# Design review of a minibinder against a fungal enoyl-CoA hydratase

The target was an enoyl-CoA hydratase from Pezizomycotina, possibly a single domain of it.

Target sequence: MGLQPPAVDDVLVTFPTPQIMLVTINRAAAMNAITRPMHTQLDILWRWYDAQPSLRCALLTGTGRAFCAGADLKEWDDKNTKGIKSSGDDRDRGWKGSGFGGLSNRRSKKPIVGAVNGLCLGGGMEIALNLDMIIASEGAKFGLPEVKIGVVAIAGALPRLIRTVGRQRASEMALLGRMYTAKEMEAWGVVNKIVPAKEVLKEALKWAAEVSGNSPDSVIVTMAGLLGGWDGEDPVSSTNRVDEGIYRQLDGGENQKEGVKSFVEKRKPVYRDSKL

The binder was a helical protein of 75 residues.

Starting sequence: MSRYERVMEMLDNLLDKVEENPLDEEEIEEVIEEIQEIIELIDEMEDEESEEYIRILKNRLYVVIVLLIDQRQSN

Predicted starting complex, target first:
């Protein structure tokens, strides 16, 4: 393995296969809360991931009892109560463009599957609502409890929540600040599949392997199409933009030829790394 | 065992209580009393322990508090 990912504080980056990157938040003692430096470092990591032609799918999980319990509350508390300032902007939260953990506002080129092992709260929920698919532990709990502590989920979750579950369910979660089980989240369409706690990473890896067995060109173009809809673009205009743009780079290419040829020859396809 | 390790153990026990079982009013009041004790212990430690240890304890404490509020409002 010749991949050298950017370093991230308290995050393990491993490669279960040459095509799959596993990102593990490893700050279990702090409930996998994300610090200001970690946001920037994770943003760099996800940009690096998108730039690696050999990587086809990523997984995100936590250690211990949480997937991610949100922002490092001590850092926020010190800034607001002690008057400690890094700039003249009270909104200096350590994350910008791509959002919380570099993910909550990310416009992804390649997919990320969430293996939600436990508590998924606040900024962790904001991350989850912008992942492409979610496998959850039976014991995982989800929520946006920000209103209960006088703040707001402001890293991208609110518009994505309403798109995912509809207005009334989104209002219930966000305005009441309630916690929800994995079973409720599956019923609401946030979670794709629930498994026993010991099997979360194994099942998520199975799904990532399935994605990685498909043409990486097709996956990237499909992602662009899905994200157009996710961003609220007009469906006809969004479809035409993808067809007239990135799809042209796939059409007639070697992976498209391999896909058809391998099917006709009744063999497994061998796709080349994407040039997209 | 260090004070840090003792407070961590107290926080883990509270997390177990509030995550695994619905709590009645008496149990909620007992948890509130333990939270108050933990707050006092953390305050005593704040000038003596590393900021990273205090940060870790406070992050866990805030999770306990959020989960407890959810339990109380659901009753």
């Amino acid at each position: 393995m010749g991949l050298q990912p950017p370093a991230v504080d308290d995050v393990l980056v491993t490669f279960p296969t040459p095509q799959i990157m596993l990102v593990t938040i490893n700050r279990a003692a702090a409930m996998n809360a994300i610090t200001r430096p970690m946001h920037t470092q994770l943003d760099i990591l996800w940009r690096w991931y998108d730039a690696q032609p050999s990587l086809r799918c990523a997984l995100l999980t936590g250690t211990g009892r949480a997937f991610c319990a949100g922002a490092d509350l001590k850092e926020w508390d010190d800034k607001n109560t002690k008057g400690i300032k890094s700039s003249g902007d009270d909104r200096d939260r350590g994350w910008k463009g791509s959002g919380f953990g570099g993910l909550s506002n990310r416009r992804s080129k390649k997919p990320i599957v969430g293996a939600v092992n436990g508590l998924c709260l606040g900024g962790g929920m904001e991350i989850a609502l912008n992942l492409d698919m979610i496998i959850a532990s039976e014991g995982a709990k989800f929520g946006l409890p920000e209103v209960k502590i006088g703040v707001v989920a402001i890293a991208g979750a609110l518009p994505r929540l309403i798109r995912t579950v509809g207005r009334q369910r989104a209002s219930e979660m966000a305005l009441l600040g309630r916690m929800y089980t994995a079973k409720e989240m599956e019923a609401w369409g946030v979670v794709n599949k629930i498994v026993p706690a010991k099997e979360v990473l194994k099942e998520a890896l199975k799904w990532a392997a399935e994605v990685s067995g498909n043409s990486p060109d097709s996956v990237i173009v499909t992602m662009a199409g899905l994200l157009g809809g996710w961003d609220g673009e007009d469906p006809v205009s969004s479809t035409n933009r993808v067809d007239e743009g990135i799809y042209r780079q796939l059409d007639g290419g070697e992976n498209q030829k391999e896909g058809v040829k391998s099917f006709v020859e009744k063999r497994k396809p061998v796709y080349r790394d994407s040039k997209l | 065992m260090s004070r840090y390790e003792r407070v961590m153990e107290m926080l883990d026990n509270l997390l177990d209580k509030v995550e695994e079982n619905p709590l009645d009013e008496e149990e909620i009041e007992e948890v509130i009393e333990e939270i108050q004790e933990i707050i006092e212990l953390i305050d005593e430690m704040e000038d003596e322990e590393s900021e990273e240890y205090i940060r870790i304890l406070k992050n866990r404490l805030y999770v306990v508090i959020v989960l407890l509020i959810d339990q109380r409002q659901s009753n």

The site consisted mostly of target loops. Ala29, Ala30, Met31, Leu119, Pro145 and Met179 supplied nonpolar surface, while Arg27, Arg65, Asp72, Lys74 and Lys148 supplied charge. The starting binder made most of its contacts through helix 3, with acidic residues on helix 1 facing target Arg65. All structures and binding effects here were predicted by computation, and none was measured.

## 1. Met8→Ala/Lys58→Glu/Val66→Arg

Met8→Ala/Lys58→Glu/Val66→Arg, when placed in the starting design, shifted predicted binding sharply for the worse. The binder could no longer be placed reliably on the target. Its Val66 had rested against target Pro145, where a long, charged arginine may have fitted poorly, but the other changes could also have been responsible. The starting sequence remained the working design.

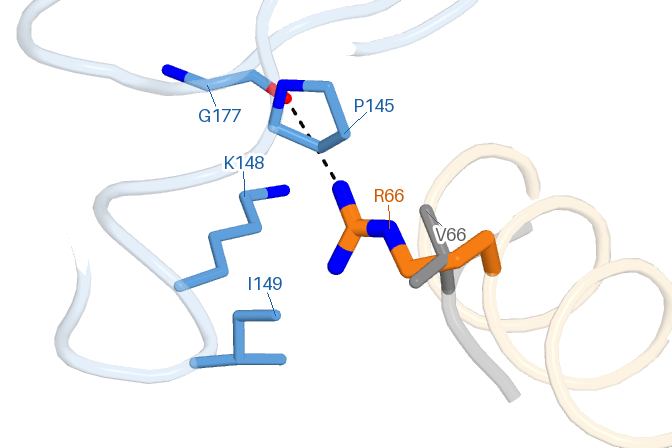
Val66→Arg near target Pro145, Lys148 and Ile149, with the old side chain in gray, the new one in orange and target residues in blue. Each close-up shows one of several predicted models, with close polar atoms joined by dashes; some don't hold up in repeat predictions, and the text doesn't count them.

## 2. Ser74→Arg

Taken on its own, Ser74→Arg appeared to favor binding in the model. Serine, at the end of helix 3, had made no lasting contact. Arginine lay against target Arg178 and hydrogen-bonded to the backbone of target Met179, so its reach probably outweighed the cost of neighboring positive charges. The change was kept.

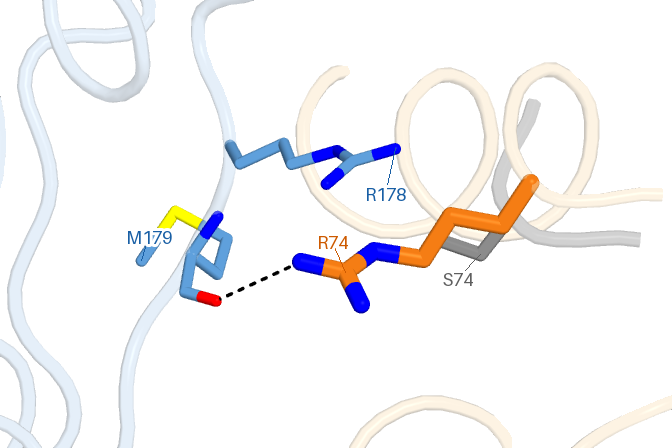
Ser74→Arg beside target Arg178 and Met179.

## 3. Asn59→Ile/Tyr62→Phe

With Asn59→Ile/Tyr62→Phe installed, the variant was predicted to be a superior binder. Binder position 59 gave up hydrogen bonds to target Asp72 and the Leu73 backbone, but extended its packing from target Ala30 to Met31, Ala33 and Leu73. That nonpolar patch plausibly suited isoleucine. Binder Phe62 still met target Ile149 but lost tyrosine's contact with Leu73. Both changes were carried forward, their separate contributions unknown.

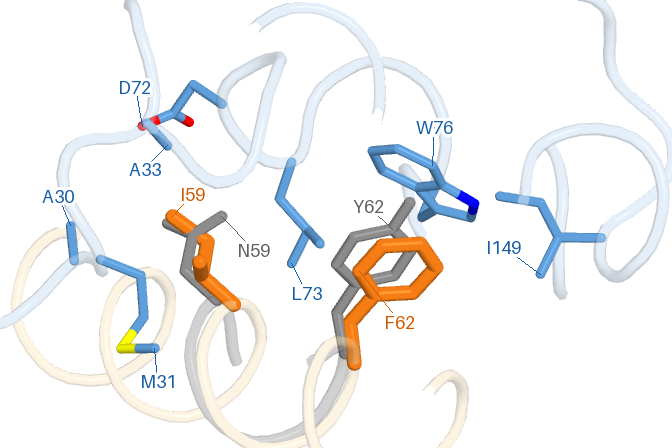
Asn59→Ile/Tyr62→Phe with target Ala30, Met31, Ala33, Asp72, Leu73 and Ile149.

## 4. Arg55→Tyr/Asp70→Gly

Carrying Arg55→Tyr/Asp70→Gly, the modelled complex appeared far less stable than that of the working design. Tyrosine lost the salt bridge to target Asp72 and only grazed Arg27 and Ala33. Glycine gave up packing against target Arg178 and Met179, along with a hydrogen bond to the latter's backbone, and may also have loosened helix 3. Neither change was kept.

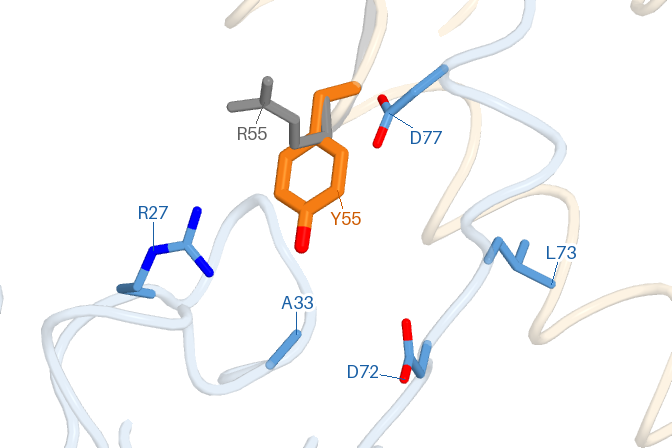
Arg55→Tyr near target Arg27, Ala33 and Asp72.

## 5. Glu52→Trp/Arg60→Ile/Arg74→Asp

Glu52→Trp/Arg60→Ile/Arg74→Asp was predicted to weaken the complex greatly and was discarded. No dependable bound arrangement emerged, leaving only the old contacts as clues. Binder Glu52 had paired with target Arg27, while the two arginines had hydrogen-bonded to the target backbone at Ala28, Ala29 and Met179. Replacing these polar anchors together may have been too costly.

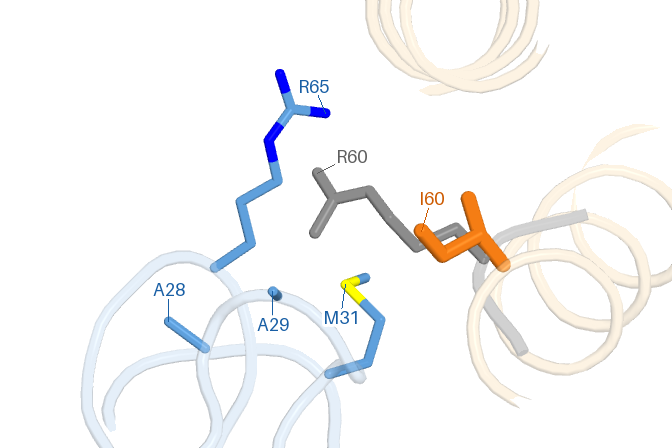
Arg60→Ile near target Ala28, Ala29, Met31 and Arg65.

## 6. Val63→Ile

For predicted binding, Val63→Ile was essentially inconsequential. The larger side chain stayed against target Met31 and reached Ala69. Elsewhere, binder Asp70 gained a salt bridge to target Lys148, while binder Ile59 lost touch with target Met31. Gains and losses may have cancelled, and valine stayed.

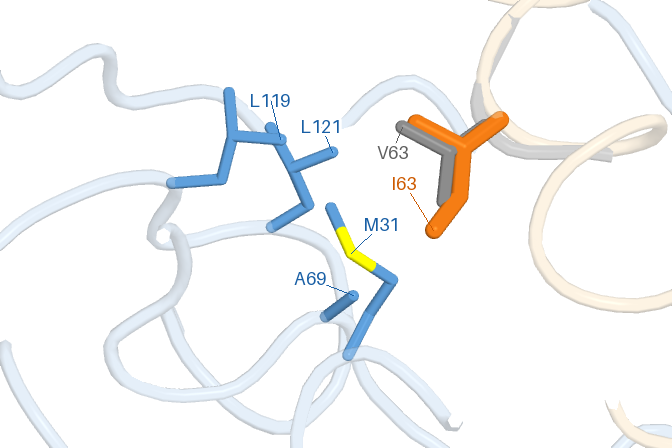
Val63→Ile among target Met31, Ala69, Leu119 and Leu121.

## 7. Leu67→Phe/Arg74→Phe

Placed in the working design, Leu67→Phe/Arg74→Phe shifted computed binding unfavorably. The ring at binder position 67 added target Leu119 and Lys141 to an existing contact with Met179. The ring at 74 found no steady partner, forfeiting arginine's hold on target Arg178 and Met179. That loss, or reduced packing around target Met31, may have outweighed the gain. The pair was set aside.

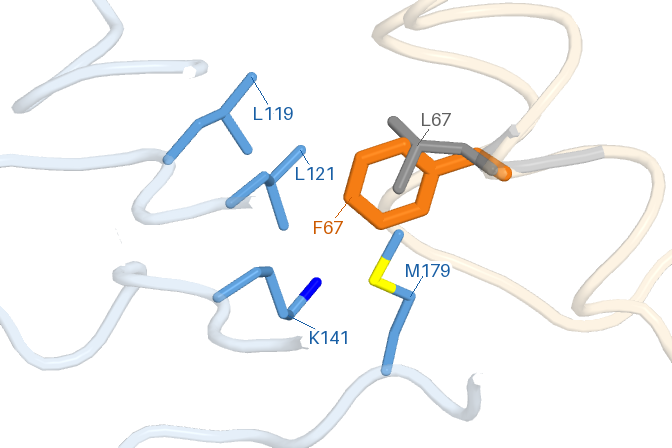
Leu67→Phe with target Leu119, Leu121, Lys141 and Met179.

## 8. Asp12→Asn/Arg55→Ala

Taken as a pair, Asp12→Asn/Arg55→Ala appeared to disfavor binding in the model. Each change removed a salt bridge. Binder Asn12 only brushed target Arg65, and binder Ala55 touched target Lys74 instead of pairing with Asp72. Either loss of complementary charge could explain the result, and both original residues stayed.

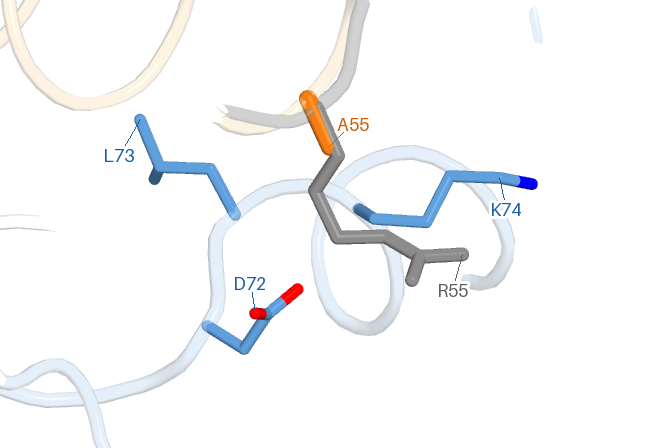
Arg55→Ala beside target Asp72, Leu73 and Lys74.

## 9. Lys58→Gln/Leu67→Gln

With Lys58→Gln/Leu67→Gln installed, the variant was predicted to be an inferior binder and was dropped. Binder position 58 lost its packing against target Leu73 and scarcely reached Lys74. Binder Gln67 still touched target Met179, but a polar amide was probably a poorer partner than leucine for that hydrophobic surface.

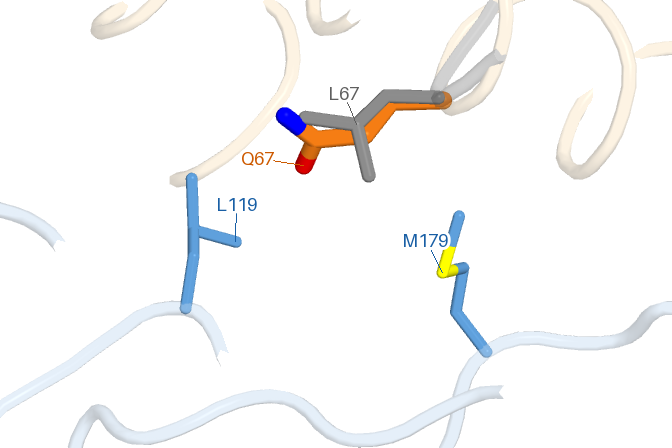
Leu67→Gln near target Leu119 and Met179.

## 10. Ile69→Met/Gln73→Asp

Carrying Ile69→Met/Gln73→Asp, the computed complex appeared more stable than that of the working design. Both positions faced target Lys148. Methionine lay against it as isoleucine had, while aspartate replaced glutamine's hydrogen bond with a salt bridge. The new charge pair offered a plausible explanation, although neither change was tested alone. Both were adopted.

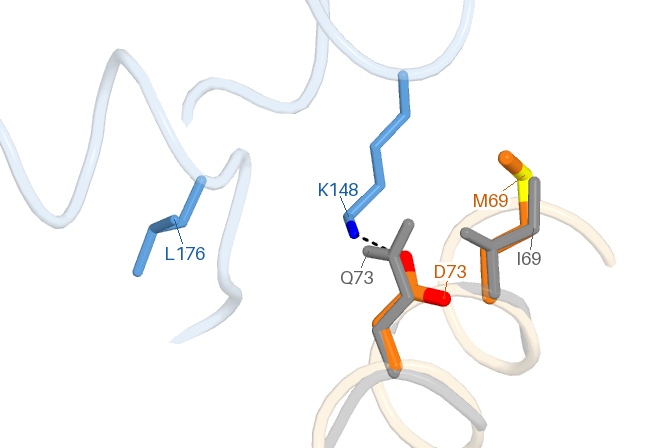
Ile69→Met/Gln73→Asp with target Lys148 and Leu176.

## 11. Glu19→Leu/Arg60→Asn/Leu67→Phe

Glu19→Leu/Arg60→Asn/Leu67→Phe was predicted to strengthen the complex, and all three changes entered the working design. Binder position 19, on helix 1, surrendered its salt bridge to target Arg65, with leucine resting against target Leu119 and Lys141. Binder Phe67 met those same residues plus target Leu121 and Met179, suggesting a shared hydrophobic cluster.

Binder Asn60 lost the hydrogen bond to the target backbone at Ala28 but kept the one at Ala29, and placed no positive charge beside target Arg65. Leu67→Phe had also appeared in variant 7, so the opposite outcomes probably reflected the residues accompanying it.

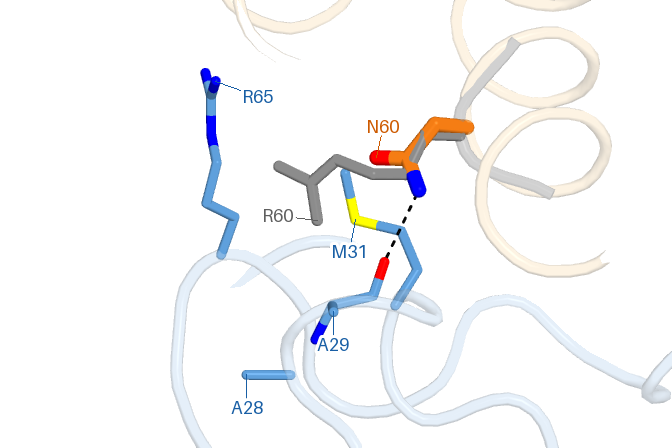
Arg60→Asn near target Ala28, Ala29, Met31 and Arg65.

## 12. Arg55→Asn

For modelled binding, Arg55→Asn made little difference. Asparagine replaced the salt bridge to target Asp72 with a hydrogen bond and added another to the target backbone at Lys74. It also removed a positive charge near target Arg27 and Lys74, which may have helped offset the lost ion pair. Arginine was retained.

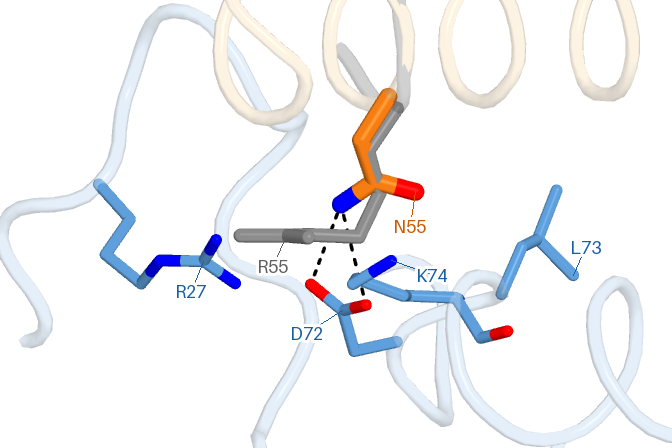
Arg55→Asn with target Arg27, Asp72, Leu73 and Lys74.

## 13. Ile56→Leu/Ile59→Val

Ile56→Leu/Ile59→Val, when placed in the working design, shifted predicted binding unfavorably and was not kept. Leucine still covered target Ala29 and Ala30, while the smaller valine held target Ala30 and Met31 and exchanged Ala33 for Leu73. Binder Arg55 also lost packing against target Asp72. These modest differences did not clearly explain the decline.

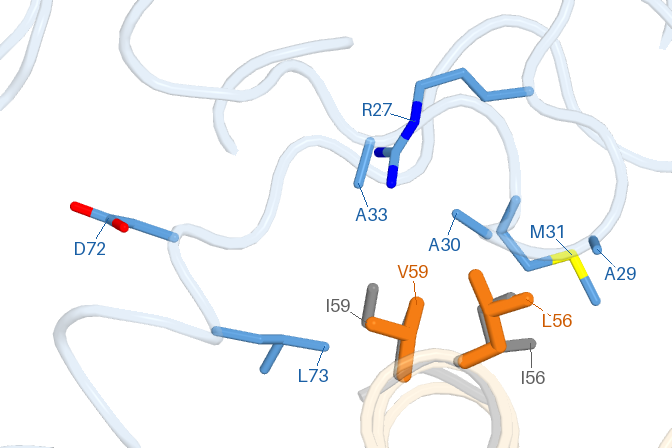
Ile56→Leu/Ile59→Val among target Ala29, Ala30, Met31, Ala33 and Leu73.

## 14. Leu19→Ile/Glu52→Val/Asp70→Leu

Taken together, Leu19→Ile/Glu52→Val/Asp70→Leu appeared to disfavor binding strongly in the model. Binder Ile19 made only glancing contact with target Leu119 and Lys141, and binder Val52 lost the salt bridge to target Arg27. Binder Leu70 still lay against target Arg178 and Met179, but its side chain could not hydrogen-bond to the backbone. Nonpolar bulk apparently failed to replace the polar links, though the branching at 19 may also have mattered. The variant was discarded.

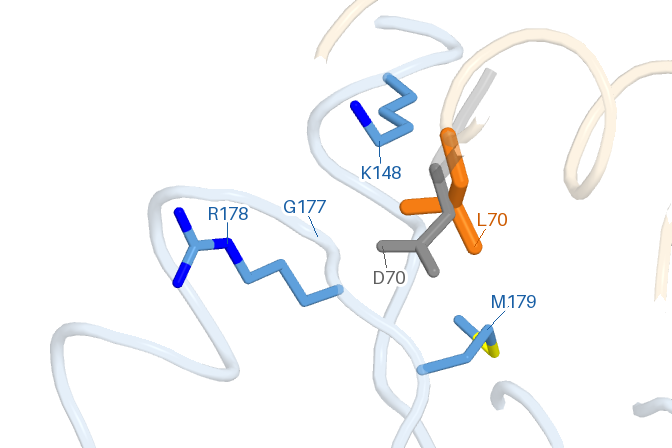
Asp70→Leu beside target Lys148, Arg178 and Met179.

## 15. Asn21→Gly

With Asn21→Gly installed, the variant was predicted to be a roughly equivalent binder. This binder loop position made no persistent target contact with either residue, consistent with the neutral result. Asparagine stayed.

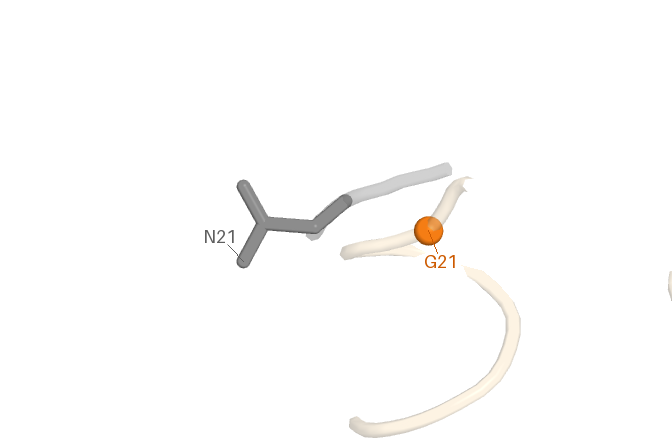
Asn21→Gly, with no target residue close enough to be drawn.

## The final design and what the target wants

Variant 11 was the best design, with a confidently modelled interface and far better predicted binding than the start. It carried Glu19→Leu/Asn59→Ile/Arg60→Asn/Tyr62→Phe/Leu67→Phe/Ile69→Met/Gln73→Asp/Ser74→Arg.

Final sequence: MSRYERVMEMLDNLLDKVLENPLDEEEIEEVIEEIQEIIELIDEMEDEESEEYIRILKINLFVVIVFLMDQRDRN

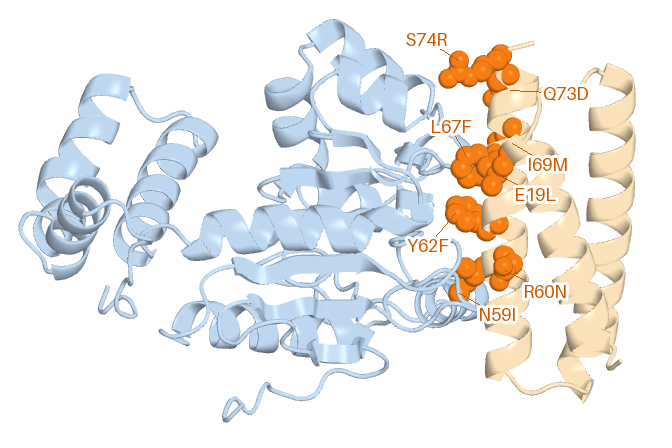
The final complex, with the target in pale blue, the binder in pale orange and side chains that differ from the start as orange spheres.

The predictions favored a hydrophobic face on helix 3. Binder Ile56, Ile59 and Val63 covered the target loop around Ala30 and Met31, while binder Phe62 and Val66 met target Ile149 and Pro145. Binder Phe67 joined Leu19 of helix 1 over target Leu119.

Around that face, they favored acids opposite the target's basic residues: binder Asp12 and Asp16 at target Arg65, binder Glu52 at target Arg27, and binder Asp73 at target Lys148. Hydrogen-bonding side chains suited the exposed target backbone, with binder Asn60 at target Ala29, and binder Asp70 and Arg74 at target Met179. At binder position 55, arginine and asparagine both engaged target Asp72 and served about equally well.

The predictions argued against stripping these polar contacts, placing arginine at binder position 66 or glutamine at 67, and exchanging the isoleucines at 56 and 59 for leucine and valine. Only Ser74→Arg was isolated as a gain, so most of these preferences remained inferences from contacts and combined changes.